Recognition of an aromatic and acidic surface by a helical minibinder

An exposed tryptophan flanked by carboxylates poses two chemical problems at once. A partner has to cover a broad, mostly nonpolar ring, and it has to accommodate nearby charges that are already well solvated by water. Such a site, with a histidine and a tyrosine alongside, lay on the strands and loops of the target, an Up-regulated in Daf-2 domain-containing protein from Gammaproteobacteria. The binder was a helical chain of 66 residues.

Target sequence: MSRELTMYIRNDSSYDLKSYNITHTWNGHSNNLSGSNLAKGHRSNGQAITSGYNEHDWYTVQVTFADTKESVKMTDFYCDSSKSEKNVTLYIHDKYLDCAYSESKSDPDKHSSSCNKKHWT

Starting binder sequence: SEELERMFREIYFRIKDENPGMSRPDLFSRAAKEMRRRGLPDPPESFYSDAPDEIDAEYDARKAAQ

Computed backbone of the complex, before any changes:
């Protein structure tokens, strides 16, 4: 069945983020996290998302870097949650996107699983 | 396996023919459900990691060849 996790973005890039937009999709459910002015090394506020068993998790991410005004995007990034995870973080790097889950409600960076990084197109 | 990936693609393409406006995540979800209804295992993780970049281009190429 379905369950709730908290989704975050963390800015691990060399730049402040002017804007960010992340959509999570699972089994016809869709939830969006967006915002502006995320400083280097900072984590966004959390967004509740729906996930669960026997279906797949997909993330579409778009970011504009403040210094360069360059926009990067990742469409339909595959990264499944497991049964016990409480949160997921999308880590924004200069050249690629990382995604990792944590079973710790209080420490999203205590990772229980992660997916292979994927370079921006 | 190559056979499972091929079967998944054929199901995906059929669902896309029937639902041309459906998003890729929803098409994947529908195809995975059909694989389960047939008693077939899920394709490997590498398929889901790679397929989003290629599957719709393959669909378009097949339609053009008809």

All structures were predicted, and every verdict on binding was computed from them rather than measured.

In the starting model, the binder's Pro25 and Phe28, on helix 2, and Tyr48 and Pro52, on helix 3, gathered around target Trp58. Salt bridges bordered this cluster, joining binder Arg24 to target Asp76, binder Lys33 and Arg36 to target Glu55, and binder Asp53 to target Lys118.

In trial 1, introducing P25M, F28L and S49D into the binder greatly decreased its predicted affinity. Pro25 had rested against target Thr25, Trp58 and Asp76, and Phe28 against the same tryptophan, while Ser49 only grazed target Tyr78 and Lys118. The variant could not be placed reliably. Disturbed packing around the tryptophan was a plausible cause, but no single substitution could be blamed.

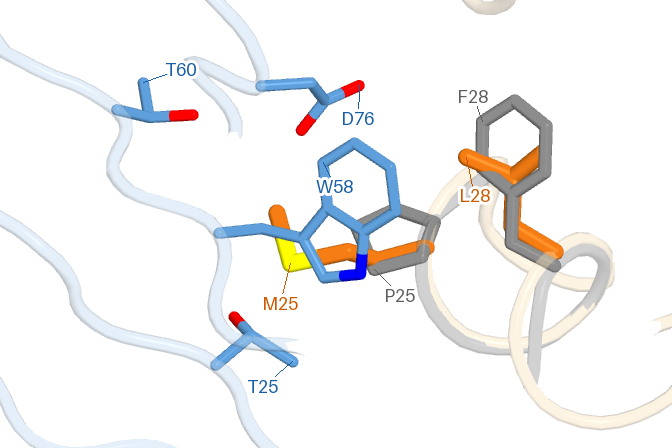
P25M and F28L are overlaid on the earlier pose near target Thr25, Trp58 and Asp76, with old side chains gray, new ones orange and target residues blue. The close-ups each come from a single predicted structure, whose polar contacts are dashed; only those that persist from model to model count as bonds in the text.

Carrying D42E, the complex in trial 2 appeared more stable in the model than the starting one. Both aspartate and glutamate at this binder loop position hydrogen-bonded to target His56, so the extra methylene may have let the carboxylate reach its partner more comfortably. The substitution was kept. In the new model, binder Pro52 lay against target Asp76.

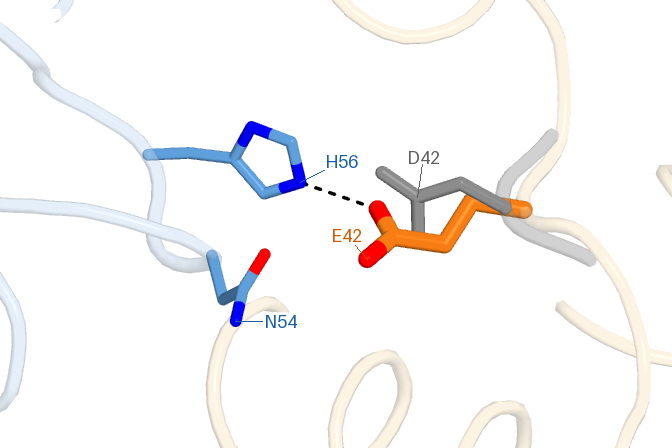
D42E is shown beside target Asn54 and His56.

Trial 3 put Y48R in the binder, which was predicted to bind more poorly than the best design so far. The tyrosine had nestled among target His56, Trp58 and Tyr78, whereas arginine only brushed the last of these. The binder shifted, and among other changes its Arg24 lost the salt bridge to target Asp76 and approached the like charge of target Lys118. A flexible cation apparently could not replace the ring.

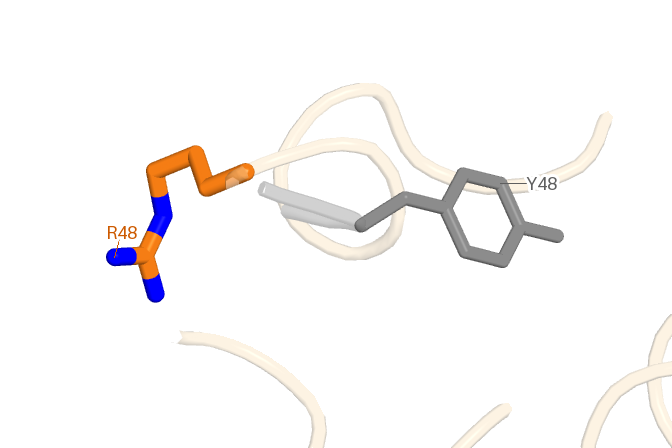
Y48R is shown with the earlier binder laid onto the variant's pose.

For the K33E variant of trial 4, predicted binding deteriorated sharply. The lysine had formed a hydrogen bond with target Asn27 and a salt bridge with target Glu55. Glutamate found no lasting partner, as might be expected when an acid replaces a base opposite another acid.

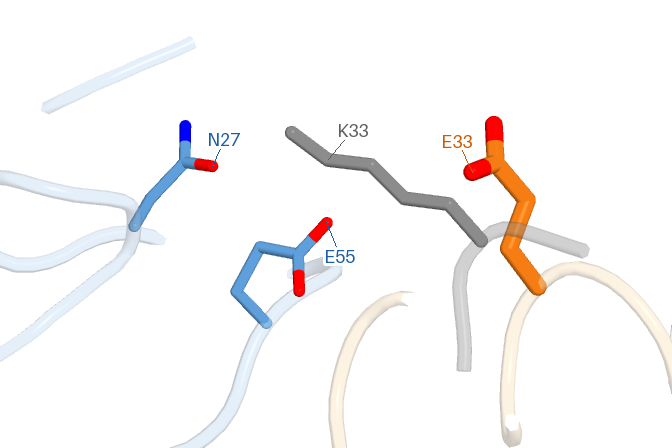
K33E is shown with target Asn27 and Glu55.

In trial 5, the computed effect of Y48W on binding was detrimental. Tryptophan lay against target His56, Trp58 and Tyr78, as tyrosine had, so the contacts did not explain the loss. The larger ring may have fitted the same neighbors less well.

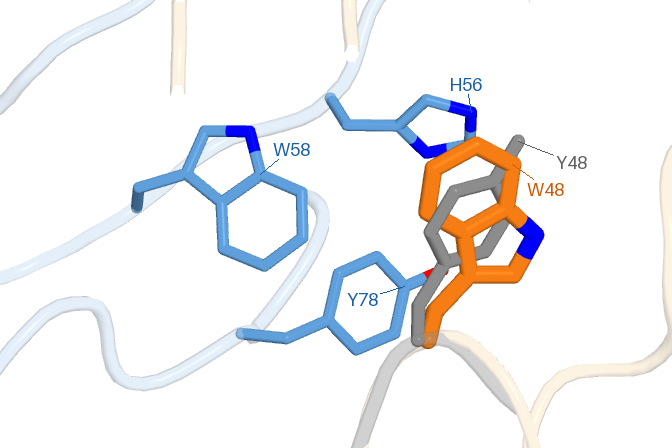
Y48W is shown among target His56, Trp58 and Tyr78.

Introducing R24Q in trial 6 decreased the modelled affinity. Glutamine, early in helix 2, still touched target Asp76 but had no charge with which to form the salt bridge. Hydrogen bonds from binder Ser29 to target Glu55 and from binder Arg36 to the backbone of target Asn54 also disappeared, suggesting that the ion pair helped to seat the whole helix.

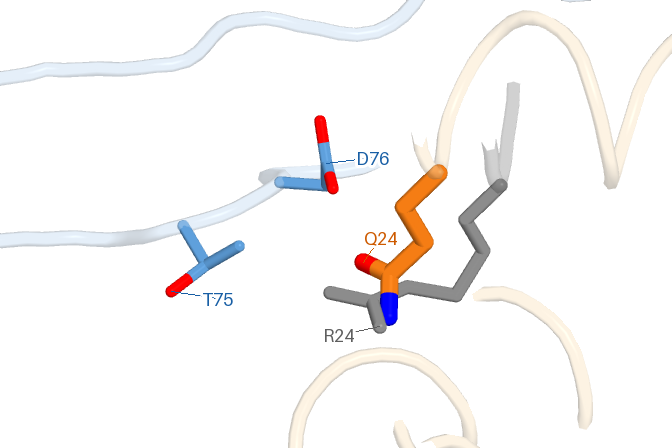
R24Q is shown beside target Thr75 and Asp76.

With P52A, the predicted complex of trial 7 appeared far less stable than that of the best design so far. The proline had leaned on target Asp76, and with alanine no dependable binding arrangement emerged. One small contact seemed too little to account for this, and the proline's constraint on the backbone of helix 3 may also have mattered.

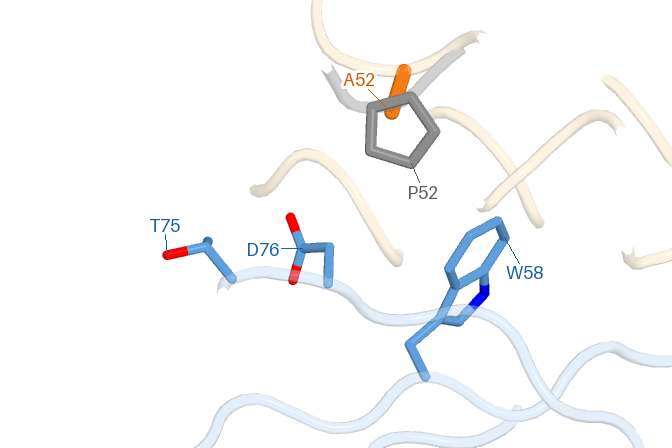
P52A is overlaid on the earlier pose near target Trp58, Thr75 and Asp76.

Trial 8 combined R36Y, E45D and P52K, giving what was predicted to be a much poorer binder. Arg36 had held target Glu55 and the backbone of target Asn54, Glu45 had lain against target Tyr78, and Pro52 against target Asp76. The variant's position was too uncertain to reveal new contacts. Losing the proline might have sufficed, given the previous trial, but the three effects could not be separated.

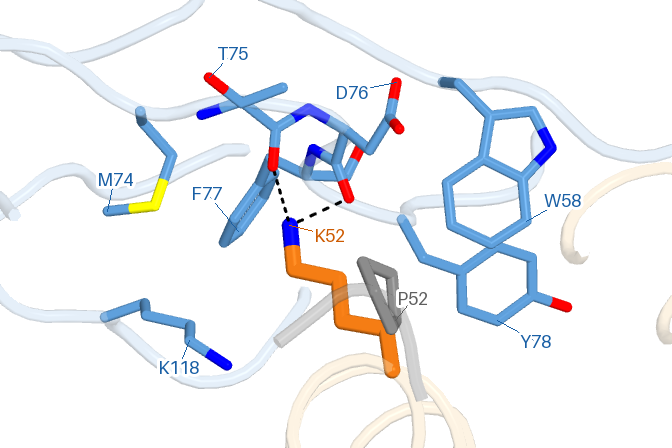
P52K is shown with nearby target residues, including Trp58, Asp76, Tyr78 and Lys118.

For the variant with E45D alone, in trial 9, predicted binding improved. The shorter acid on helix 3 stayed against target Tyr78 and added a hydrogen bond to it, probably because its carboxylate was better placed. Asp45 joined Glu42 in the best design so far. The loss in trial 8 therefore seemed to stem from one or both of the other substitutions.

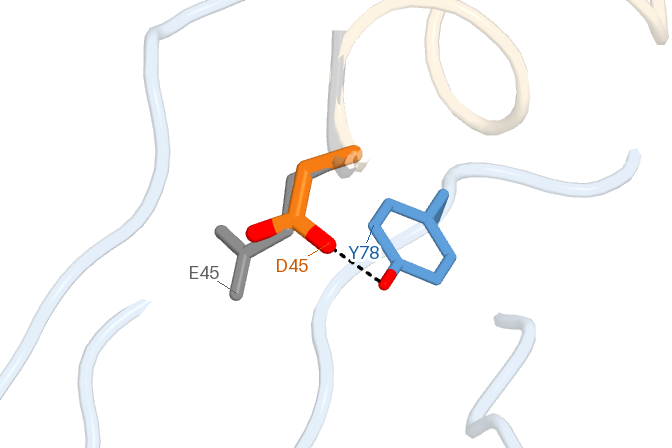
E45D is shown beside target Tyr78.

The predicted effect of S29D in trial 10 was about neutral. Serine on helix 2 had hydrogen-bonded to target Glu55, and aspartate set a negative charge beside that acid instead. Binder Lys33 also lost its hydrogen bond to target Asn27, and binder Pro52 its contact with target Asp76. The contacts did not explain why this cost so little. Serine was retained.

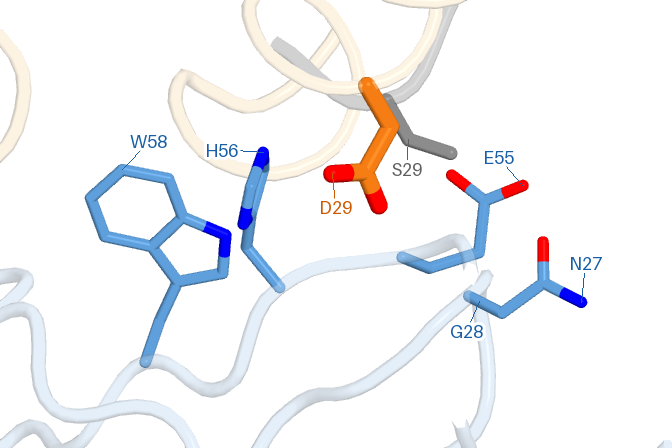
S29D is shown with target Asn27, Gly28, Glu55, His56 and Trp58.

Introducing Y48V in trial 11 greatly decreased the expected affinity. The tyrosine had spanned target His56, Trp58 and Tyr78, and with valine the model settled on no trustworthy placement. A short, branched side chain presumably could not bridge three rings, however hydrophobic it was.

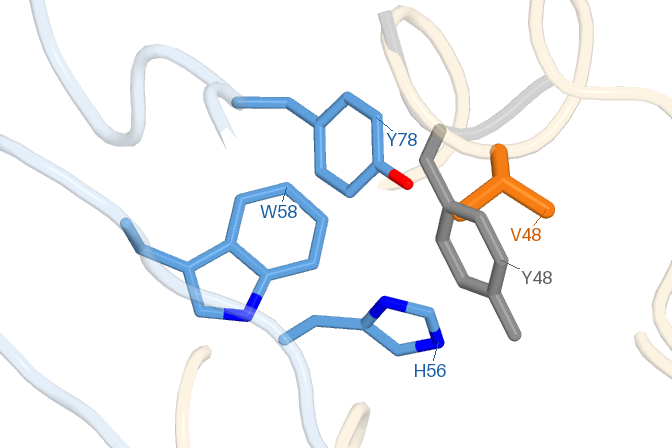
Y48V is overlaid on the earlier pose among target His56, Trp58 and Tyr78.

Carrying F28Y, the modelled complex of trial 12 appeared much less stable than that of the best design so far. The ring still met target Trp58, but binder Pro52 parted from target Asp76, and binder Asp53 lost its salt bridge to target Lys118. The added hydroxyl may have been too bulky or too polar for this spot, with consequences that reached helix 3.

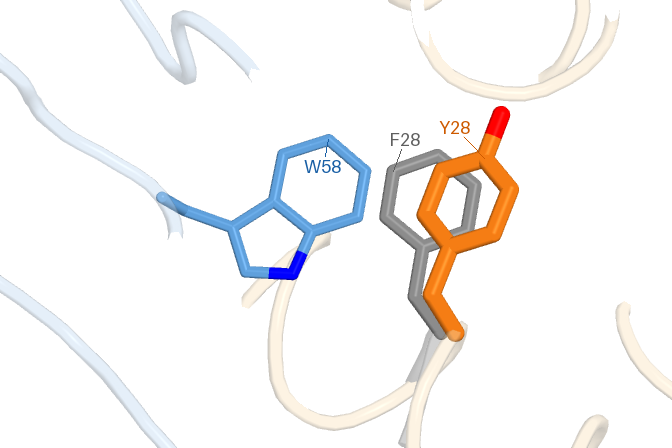
F28Y is shown against target Trp58.

In trial 13, P25G, F28K and P52L together made a far poorer binder by prediction. The original residues had supplied nonpolar contacts across target Thr25, Trp58 and Asp76, and their replacements could not be located with confidence. Glycine could have loosened helix 2, lysine brought charge into the cluster, and leucine removed a backbone constraint, but their shares of the loss were unknown.

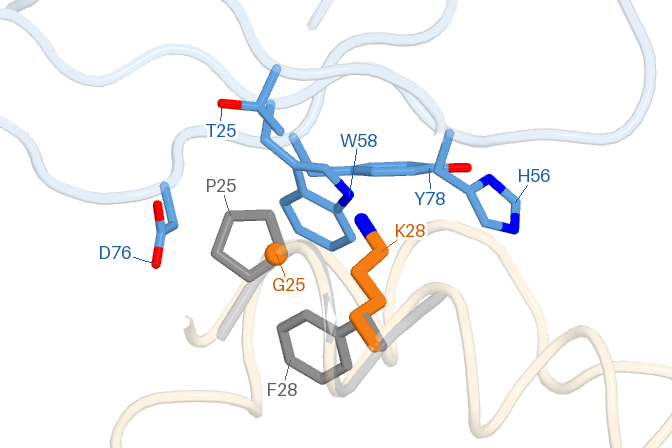
P25G and F28K are overlaid on the earlier pose near target Thr25, His56, Trp58, Asp76 and Tyr78.

For the variant of trial 14, with D26T, D45W and Y48N, computed binding deteriorated. Threonine gave up the faint contacts of binder Asp26 with target Thr25 and Gly28. Tryptophan touched target Tyr78 without the aspartate's hydrogen bond, and asparagine merely skimmed target Tyr78 and Asn116. The binder moved, gaining a backbone hydrogen bond between its Ser46 and target Asp80 but losing the salt bridge from its Arg24 to target Asp76. The resemblance to trial 3 suggested a role for the missing tyrosine without isolating it.

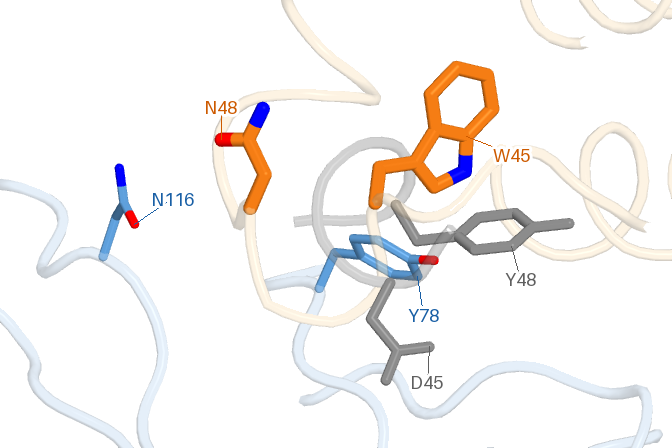
Y48N and D45W are shown near target Tyr78 and Asn116, with the earlier binder laid onto the variant's pose.

In trial 15, the joint effect of S23K, P25A and F28M on predicted binding was favorable. Ser23, in the binder loop before helix 2, had made no persistent contact, whereas lysine lay along target Thr25 and hydrogen-bonded to both it and target Ser30. Alanine preserved the proline's contacts with target Thr25 and Trp58, though not Asp76, and methionine took over the packing against that tryptophan. The new hydrogen bonds offered a plausible but unproven explanation. All three substitutions were carried forward.

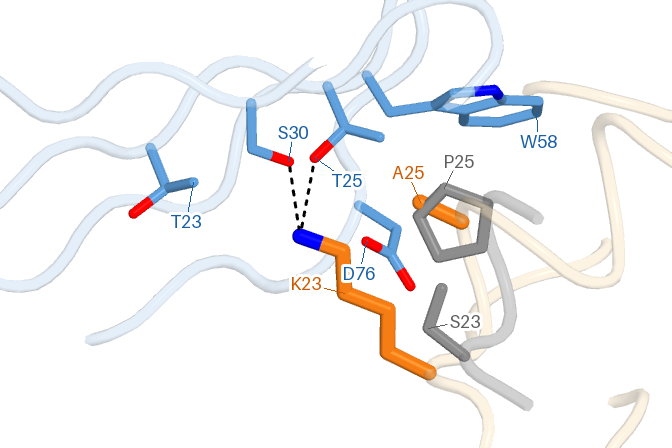
P25A and S23K are shown with target Thr23, Thr25, Ser30, Trp58 and Asp76.

Introducing K23R, R24H and R36K in trial 16 greatly decreased the computed affinity. Binder Arg23 kept the hydrogen bond to target Ser30 but let go of target Thr25. Binder His24 made a hydrogen bond to target Asp76 in place of the salt bridge, and binder Lys36 held the backbone of target Asn54 but not the charge of target Glu55. A new hydrogen bond from the backbone of binder Ala25 to target Asp76 evidently did not compensate. Exchanges within the family of basic residues had together removed two ion pairs.

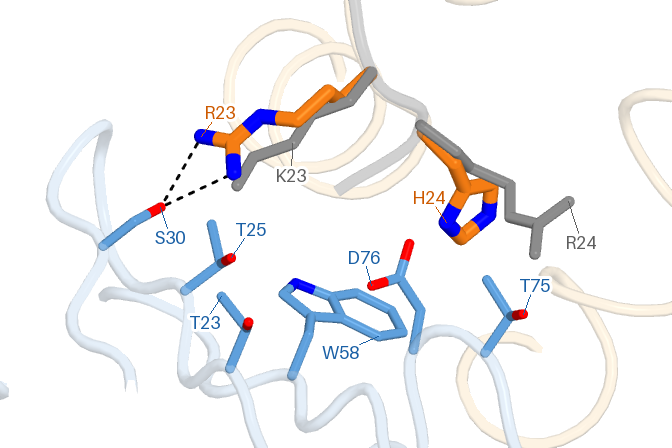
K23R and R24H are shown with nearby target residues, including Thr25, Ser30, Trp58 and Asp76.

With K33E applied to the updated design in trial 17, the predicted complex appeared far less stable. As in trial 4, the links to target Asn27 and Glu55 vanished and glutamate made no steady replacement. Since the hydrogen bond to the asparagine had been lost without evident cost in trial 10, charge was probably the larger factor.

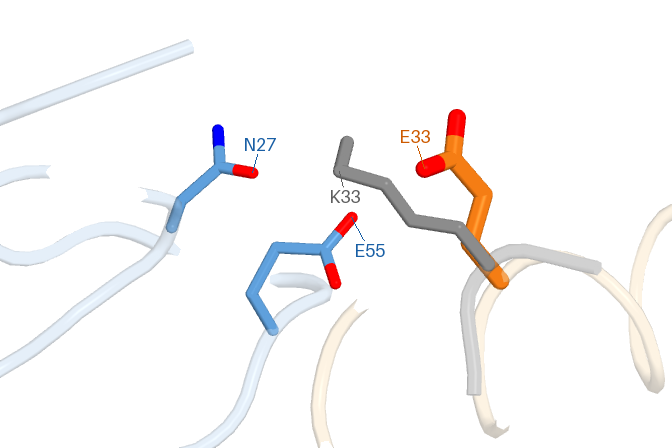
K33E is shown beside target Asn27 and Glu55.

Trial 18 put M28F in the binder, which was predicted to be on par with the best design so far. Either side chain lay against target Trp58, and methionine was retained. This reversal suggested that the gain in trial 15 had come from S23K, P25A or both.

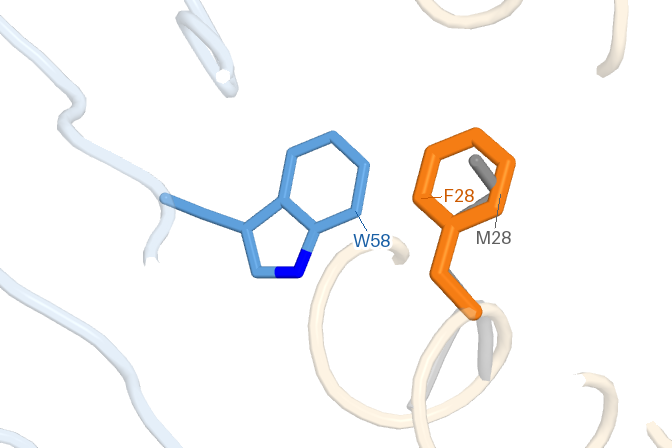
M28F is shown against target Trp58.

For the S29P variant of trial 19, modelled binding deteriorated severely. By then the serine made only glancing contact with target Asn27 and Glu55, yet with proline no credible placement was found. Because aspartate had been tolerated here, the likely cause lay in the backbone: proline lacks an amide hydrogen and could have distorted the middle of helix 2.

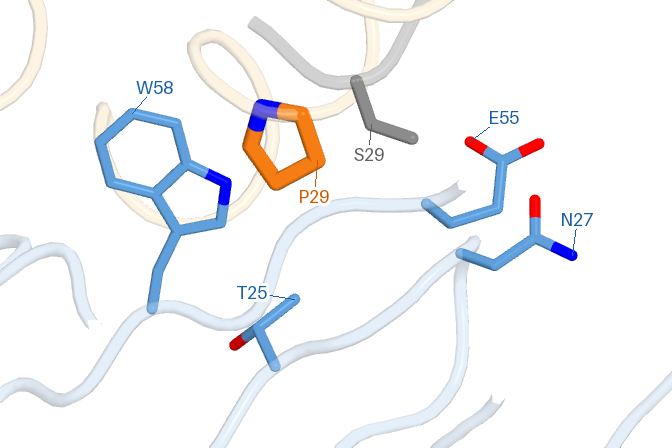
S29P is shown with target Thr25, Asn27, Glu55 and Trp58.

The best design overall was that of trial 15, which carried S23K, P25A, F28M, D42E and E45D and was predicted to bind far better than the starting design.

Final binder sequence: SEELERMFREIYFRIKDENPGMKRADLMSRAAKEMRRRGLPEPPDSFYSDAPDEIDAEYDARKAAQ

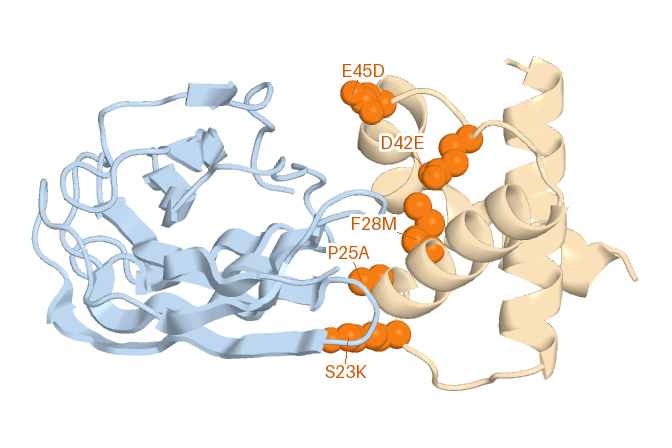
The whole final complex is shown with the target pale blue, the binder pale orange and the side chains that differ from the start as orange spheres.

Taken together, the predictions favored a closely fitted, largely nonpolar cluster over and beside target Trp58. On the binder, this meant alanine or proline at position 25, methionine or phenylalanine at 28, proline at 52, and at 48 a tyrosine that also reached target His56 and Tyr78. Around the cluster they favored complementary charges, with binder Arg24 facing target Asp76, and binder Lys33 and Arg36 facing target Glu55, although position 36 was never changed alone. Binder Asp53 paired with target Lys118 but went untested. At the margins, the preferred design had glutamate at 42 for target His56, aspartate at 45 for target Tyr78 and, less certainly, lysine at 23 for target Thr25 and Ser30.

The predictions disfavored neutralizing binder position 24, reversing the charge at 33, placing tyrosine at 28 or proline at 29, and every replacement tried for binder Tyr48 or Pro52. They favored preserving the cluster and its salt bridges while adjusting the reach of the surrounding polar side chains, sometimes by a single methylene.